User: The target is a DUF1456 family protein from Acinetobacter.

Target sequence: MVKRRYYKPVTAETYRNLFDLDINGMRILEHLAATFCKSIYVRGGLEADRESCFRAGQNDVVQFILKQINRANDPNYKEQVND

Starting antibody Fv, numbered sequentially along each chain: VH: QVQLVQSGAEVKKPGSSVKVSCKASGYTFSSYPMHWVRQAPGQGLEWIGYILIKHGITEYNQKFKDKATITADESTNTAYMELSSLRSEDTAVYYCARITITQSYWGQGTLVTVSS VL: DIQMTQSPSTLSASVGDRVTITCSASSSGGFHHWYQQKPGKAPKLLIYTWFNLQSGVPARFSGSGSGTEFTLTISSLQPDDFATYYCHQLSASINTFGQGTKVEVK

The two are predicted to dock like this:
């Protein structure tokens, strides 16, 4: 059984509306950044390289959110259509 | 395109007040906070406060909470900052700015000169 | 009350020099921006959120840091880069600018 759909596709504007245009959203993103945006590179061969990749992944989630906000504020950006 | 156009320069006597305006265009005025920043001659930038226009919430630098009053009029897309009990130390260029996590747009600045 | 301290306050440099400006915050948090300001002009955003270059900013500019320590680097100074630079902690609560770093001709 299909319920009436209330969800719309997530776009760059969705991220901006949540994280840049809402006071609690901005506070949450501040907290996420403080938690996960730390030094990424770890020296020490292959094991340190795996830790560096893990930390890069954590940082990349926060950076992805920031990029979406930036895209929504750019009048020249157009939302990509996935294949 | 985002534009912030401020009112003209003011010359004031100590003890008086001044109200600087900042008219916004090119975006949805109420959706973004508006910041006020001052710069005394030859000095650095000093944050005064902001208004969350949609919510009517203001935040102030503690230094300015008894000096500055920040307001906005959504019907005219205009933000205001009023300074009271002016002193010579309040001589500065006053900027409005739309500052977000990824962007900033600044007014041209308003020189307020306080002299006897 | 949050303090943002830039070092140095003034820096004499020549075209081609590598320039490093540091900013130390008394408290962690917020989003760290870097601005460039030339005389008679409003500040211009160069770096948003620690290390992201604003559109149209040359690649010789870079930002780094975390926690309370942040750095703006110009890898090879150009004539257009003589200006005053400010760090800014943007927050949903208190916002603070550093006192500025003037980069001037040696």
């Amino acid at each position: 059984m299909v319920k009436r759909r209330y969800y719309k596709p997530v776009t760059a504007e969705t991220y901006r509306n949540l994280f840049d245009l809402d006071i609690n959203g901005m506070r949450i993103l501040e907290h996420l950044a403080a938690t996960f945006c730390k030094s990424i590179y770890v020296r020490g061969g292959l094991e340190a390289d795996r830790e560096s990749c893990f930390r890069a992944g954590q940082n990349d989630v926060v950076q992805f959110i920031l990029k979406q906000i930036n895209r929504a504020n750019d009048p020249n950006y157009k939302e990509q259509v996935n294949d | 395109q985002v534009q912030l156009v401020q009112s003209g320069a003011e010359v004031k006597k100590p003890g008086s007040s001044v109200k600087v305006s900042c008219k916004a265009s090119g975006y949805t005025f109420s959706s973004y906070p508006m910041h006020w920043v001052r710069q005394a001659p030859g000095q650095g930038l000093e944050w005064i406060g902001y208004i969350l226009i949609k919510h009517g919430i203001t935040e102030y630098n503690q230094k300015f909470k008894d000096k500055a009053t920040i307001t906005a009029d959504e019907s005219t897309n205009t933000a205001y900052m009023e300074l009271s009990s002016l002193r010579s130390e309040d001589t500065a260029v006053y900027y409005c700015a739309r500052i977000t996590i990824t962007q900033s747009y600044w007014g041209q600045g308003t020189l307020v000169t306080v002299s006897s | 009350d949050i303090q943002m301290t830039q070092s140095p306050s003034t820096l004499s440099a020549s075209v081609g020099d590598r320039v490093t400006i540091t900013c130390s915050a008394s408290s962690s948090g917020g989003f760290h921006h870097w601005y460039q300001q030339k005389p008679g002009k409003a500040p211009k955003l160069l770096i948003y959120t620690w290390f992201n270059l604003q559109s149209g900013v040359p690649a010789r500019f870079s930002g780094s840091g975390s926690g309370t320590e942040f750095t703006l680097t110009i890898s090879s100074l150009q004539p257009d880069d003589f200006a005053t630079y400010y760090c800014h902690q943007l927050s949903a609560s208190i916002n603070t600018f550093g006192q500025g770093t003037k980069v001037e001709v040696k």

Every structure and binding effect discussed here is a computational prediction, not a measurement.

The first mutant is H:I101A/L:L90I, where H: and L: mark the heavy and light chains and target residues have no prefix. H:I101 lies against D20 and M26, its backbone hydrogen-bonding to D20, and L:L90 also touches M26. Is this predicted to be a stronger or weaker binder than the starting design?

Expert: A far weaker one, by prediction. The mutant cannot be placed reliably on the target, so its contacts are unknown. Shortening one side chain and rebranching the other may spoil the hydrophobic fit around M26. The start remains the running best.

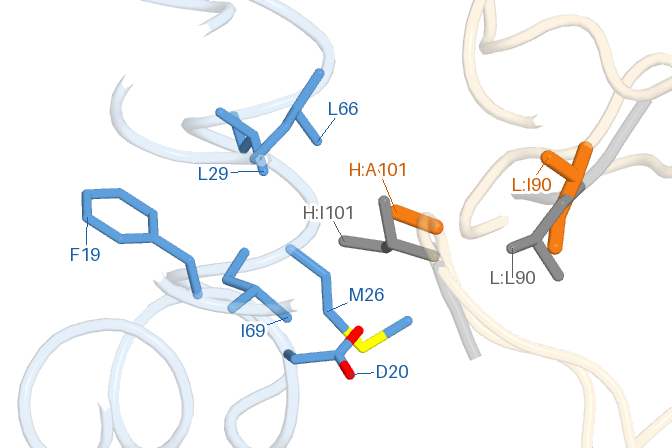
H:I101A/L:L90I, with old side chains gray, new ones orange, and target residues F19, D20, M26, L29, L66 and I69 blue. These views use one predicted model apiece and draw its polar contacts as dashes; the text counts only contacts that most of the models share.

User: Framework residue L:Y48 only grazes N70, while L:L90 rests on M26. What is the expected affinity change for L:Y48K/L:L90F?

Expert: An increase, making this the running best. L:K48 still grazes N70 and L:F90 rests on M26, although H:I101 loses its packing against D20, and L:F31 against M26. An aromatic ring may suit the methionine better, but the two mutations are not tested separately.

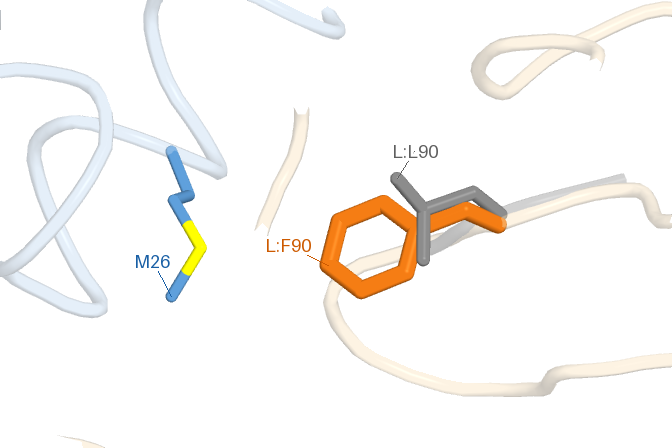
L:L90F beside target residue M26.

User: L:S91, in CDR-L3, hydrogen-bonds to E30. Is L:S91Y a good or bad idea for binding?

Expert: A bad idea; predicted binding drops. Tyrosine leans on E30 without the hydrogen bond. Elsewhere, H:T102 trades a bond to D20 for one to N70, and L:W50 meets A33. A small hydroxyl side chain probably fits the E30 carboxylate better than a bulky one.

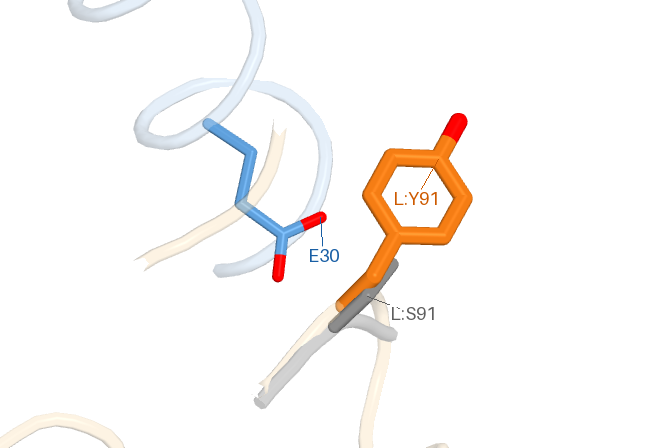
L:S91Y beside target residue E30.

User: L:F31, in CDR-L1, covers L29, E30 and L66, and L:F51, in CDR-L2, sits on Q63. Tell me if L:F31L/L:F51L compromises binding.

Expert: Yes, modelled binding is compromised. L:L31 only brushes A33 and L66, and L:L51 only brushes Q63 and K67. The antibody shifts, bringing L:W50 to Q63 and L66. The leucines probably cannot cover the helical surface as the rings do.

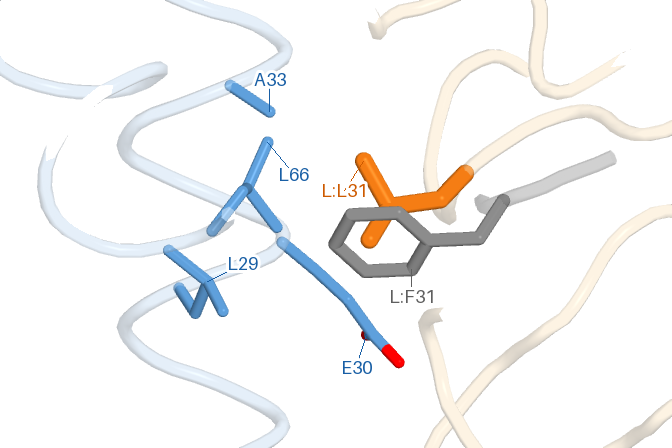
L:F31L with target residues L29, E30, A33 and L66.

User: H:Q103, in CDR-H3, lies against N73, and L:F51 against Q63. Does H:Q103M/L:F51L bind more tightly than the running best?

Expert: No, it is predicted to bind less tightly. Methionine keeps the N73 contact, but the antibody repositions and L:L51 moves to L66 and N70. L:A92 loses its backbone hydrogen bond to E30, while L:G30 gains one to E30 and L:W50 to Q63. The rearranged fit may be poorer, though either mutation could be responsible.

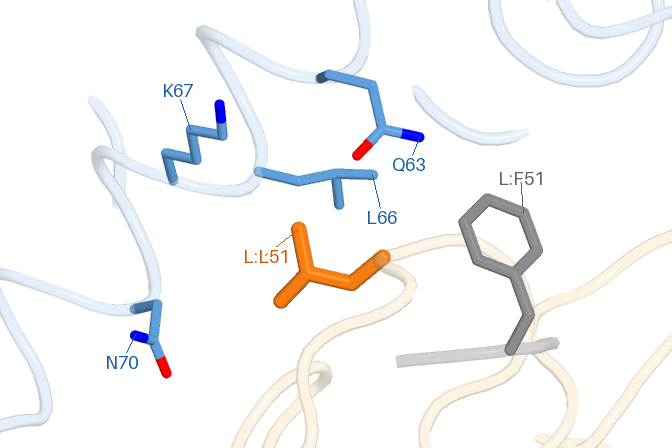
L:F51L with target residues Q63, L66, K67 and N70, the old binder overlaid on the new pose.

User: With H:Q103 on N73 and L:F31 on L29, E30 and L66 in the running best, how does H:Q103L/L:F31L fare by comparison?

Expert: It fares worse in the predictions. H:L103 stays on N73, but L:L31 holds only L66. The binding position shifts, and H:I101 leaves M26 for D20 as L:A92 reaches M26. Both mutants containing L:F31L do worse, which suggests the ring matters without isolating it.

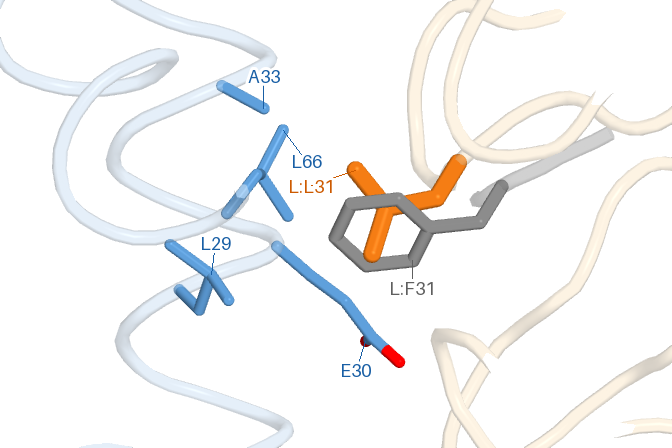
L:F31L among target residues L29, E30, A33 and L66.

User: H:H55, in CDR-H2, makes no consistent target contact. Is H:H55Q a stronger or weaker binder than the running best?

Expert: A stronger one, as computed, so it becomes the running best. Glutamine settles against I23. Its flexible side chain probably reaches a surface that the histidine ring misses.

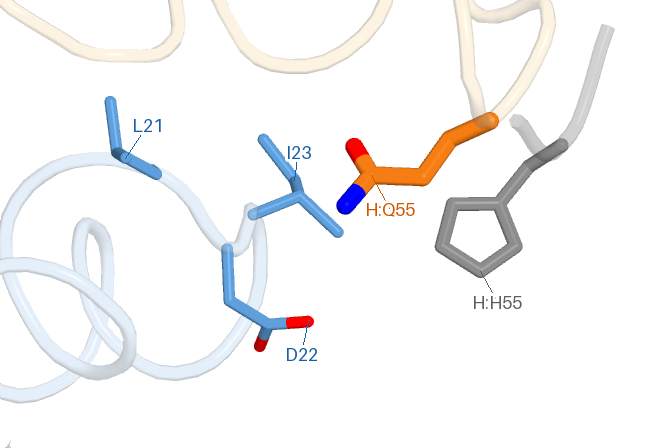
H:H55Q with target residues L21, D22 and I23.

User: In CDR-H1, H:S31 skims L21 and H:P33 has no lasting contact. What affinity change is expected for H:S31D/H:P33R?

Expert: An increase, and both mutations carry forward. H:D31 still only skims L21, whereas H:R33 forms a salt bridge with D20, hydrogen-bonds to its backbone and touches I23. H:T100 gives up its hold on D20 and H:L52 leaves I23, while the light chain adds packing on I23, M26 and R27. Pairing arginine with the acidic D20 is a plausible cause, though H:S31D may contribute.

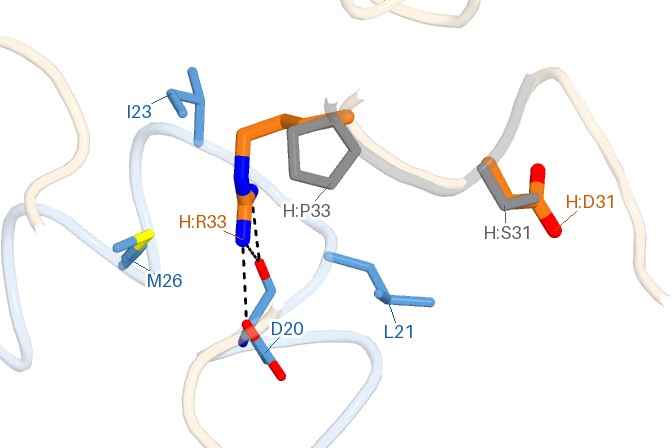
H:S31D/H:P33R with target residues D20, L21, I23 and M26.

User: The neighbouring H:Y32 hydrogen-bonds to R16 and rests on L21. Is H:Y32W a good or bad idea?

Expert: A bad one; computed binding drops. Tryptophan lies against R16 and L21 but loses the hydrogen bond. H:R33 and L:A92 also come off I23, and H:Q55 loses packing against D22. The missing hydroxyl and larger ring probably both count.

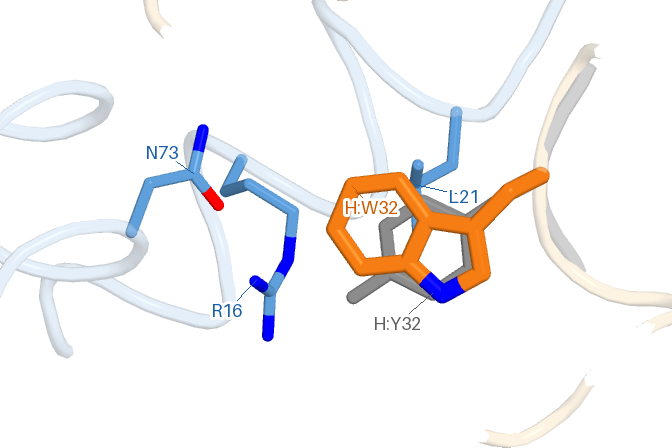
H:Y32W with target residues R16, L21 and N73.

User: L:K48 now hydrogen-bonds to N70, and L:S93, in CDR-L3, has no stable contact. Does L:K48Y/L:S93D compromise binding?

Expert: No, predicted binding is about the same, and the running best stands. Tyrosine both bonds to N70 and lies against it, and L:D93 forms a salt bridge with R27. Lysine therefore seems dispensable at L:48, unless the two effects cancel.

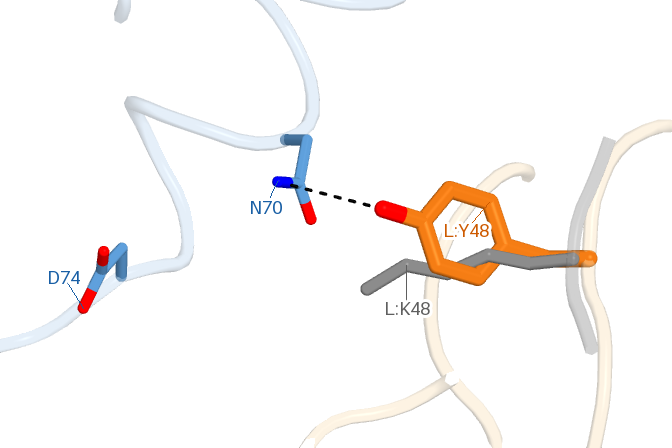
L:K48Y with target residues N70 and D74.

User: In CDR-H3, H:T100 lightly touches D20 and N73, while H:Q103 sits on N73 and bonds to its backbone. Does H:T100G/H:Q103D bind more tightly?

Expert: No, about as tightly in the model, so neither mutation is kept. Glycine grazes D20, and H:D103 stays on N73 but sits near the similarly charged D20. L:S91 loses its bond to E30 as L:G30 gains one. Such compensation may help, but the contacts do not explain why the like charges are tolerated.

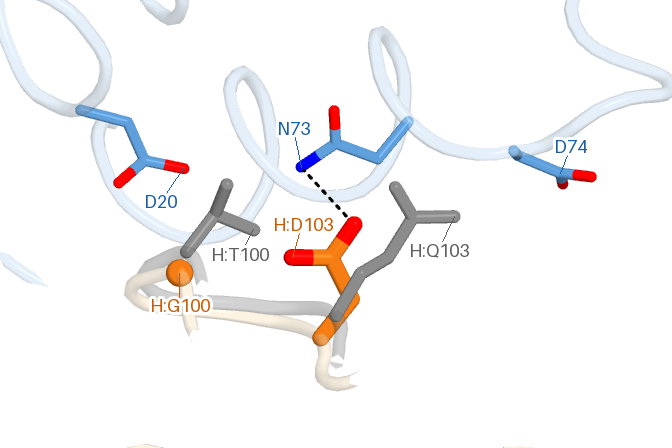
H:T100G/H:Q103D with target residues D20, N73 and D74.

User: H:T100 skims D20 and N73, and L:F51 rests on Q63. How does H:T100G/L:F51T fare against the running best?

Expert: About equally, by prediction, and it is not carried forward. Glycine again grazes D20, L:T51 makes no consistent contact, and H:Q103 adds a hydrogen bond to N73. The ring on Q63 appears inessential, so its loss alone may not explain the earlier L:F51L mutants.

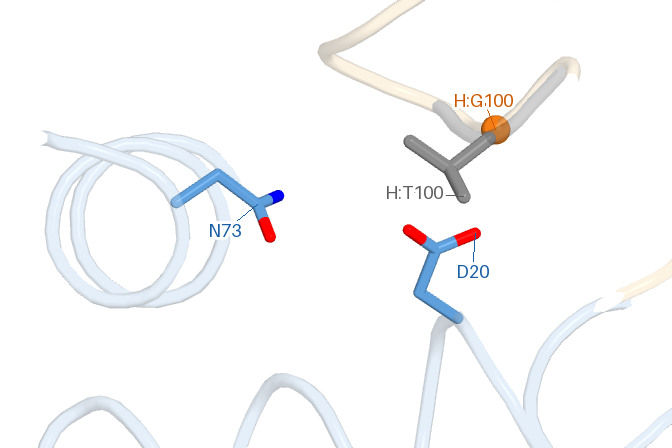
H:T100G with target residues D20 and N73.

User: H:T102, also in CDR-H3, nestles against I69 and N70 and hydrogen-bonds to N73. Is H:T102K a stronger or weaker binder?

Expert: It is predicted to be far weaker. Lysine stretches across L66, I69 and N70 without bonding to N73. The hydrogen bonds from H:Y32 to R16 and from H:Q55 to D22 also disappear. A long, charged side chain probably fits this partly hydrophobic spot poorly and unsettles the other heavy-chain loops.

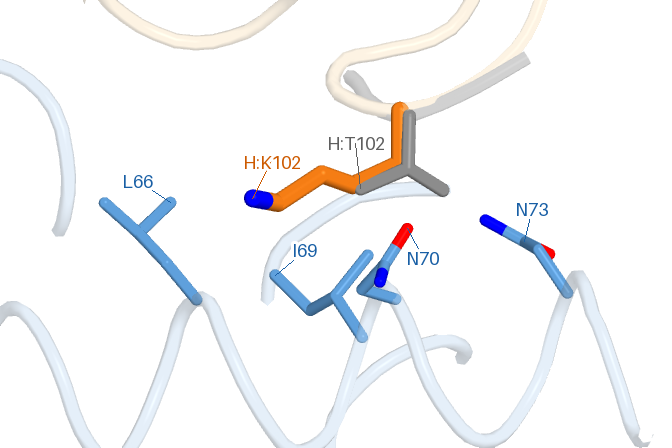
H:T102K with target residues L66, I69, N70 and N73.

User: H:Q103 holds N73 by packing and a bond to its backbone, while L:S93 has no regular partner. What is the expected affinity change for H:Q103D/L:S93D?

Expert: None to speak of, so the running best is unchanged. H:D103 only brushes N73, and L:D93 forms a salt bridge with R27 as L:A92 leaves that residue. The gains and losses may balance.

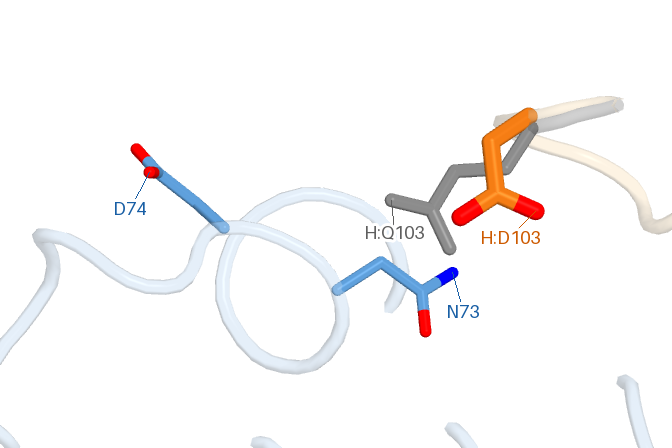
H:Q103D with target residues N73 and D74.

User: Given that H:T100 just grazes D20 and N73 and L:S93 lacks a stable contact, is H:T100G/L:S93D a good or bad idea?

Expert: Neither, really. Predicted binding holds steady, and the running best stays. Glycine skims D20, and H:Q103 swaps its bond to the N73 backbone for bonds to D20 and the N73 side chain. L:D93 finds no lasting partner here, suggesting that its salt bridge to R27 is unreliable.

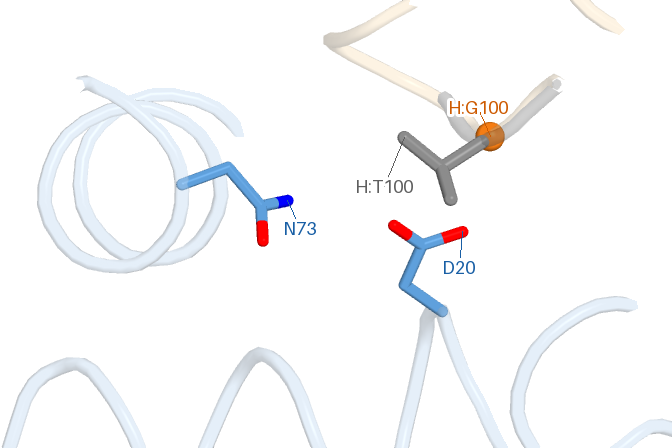
H:T100G beside target residues D20 and N73.

User: Which design is best overall?

Expert: The one carrying H:S31D/H:P33R/H:H55Q/L:Y48K/L:L90F. It is predicted to bind far better than the start, with moderate confidence in the modelled interface.

Final sequence: VH: QVQLVQSGAEVKKPGSSVKVSCKASGYTFSDYRMHWVRQAPGQGLEWIGYILIKQGITEYNQKFKDKATITADESTNTAYMELSSLRSEDTAVYYCARITITQSYWGQGTLVTVSS VL: DIQMTQSPSTLSASVGDRVTITCSASSSGGFHHWYQQKPGKAPKLLIKTWFNLQSGVPARFSGSGSGTEFTLTISSLQPDDFATYYCHQFSASINTFGQGTKVEVK

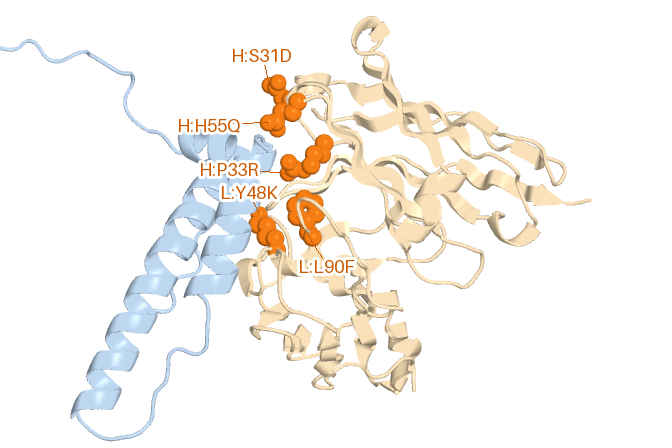
The whole final complex, with the target pale blue, the binder pale orange and side chains that differ from the start as orange spheres.

User: What does this target want from a binder?

Expert: The predictions favor a hydrophobic centre around M26, formed by H:I101 and the rings of L:F90 and L:F31, the last also spanning L29, E30 and L66. Around it they favor well-fitted polar partners: arginine at H:33 for D20, glutamine at H:55 for D22 and I23, tyrosine at H:32 for R16, threonine at H:102 for N73, and serine at L:91 for E30. Single mutations support the last four, while the others rest on paired changes.

H:100, H:103, L:48, L:51 and L:93 tolerate some substitutions, and a salt bridge to R27 brings no evident gain. The predictions argue against trimming the hydrophobic centre or replacing the hydrogen-bonding H:Y32, L:S91 and H:T102 with bulkier residues, above all lysine at H:102.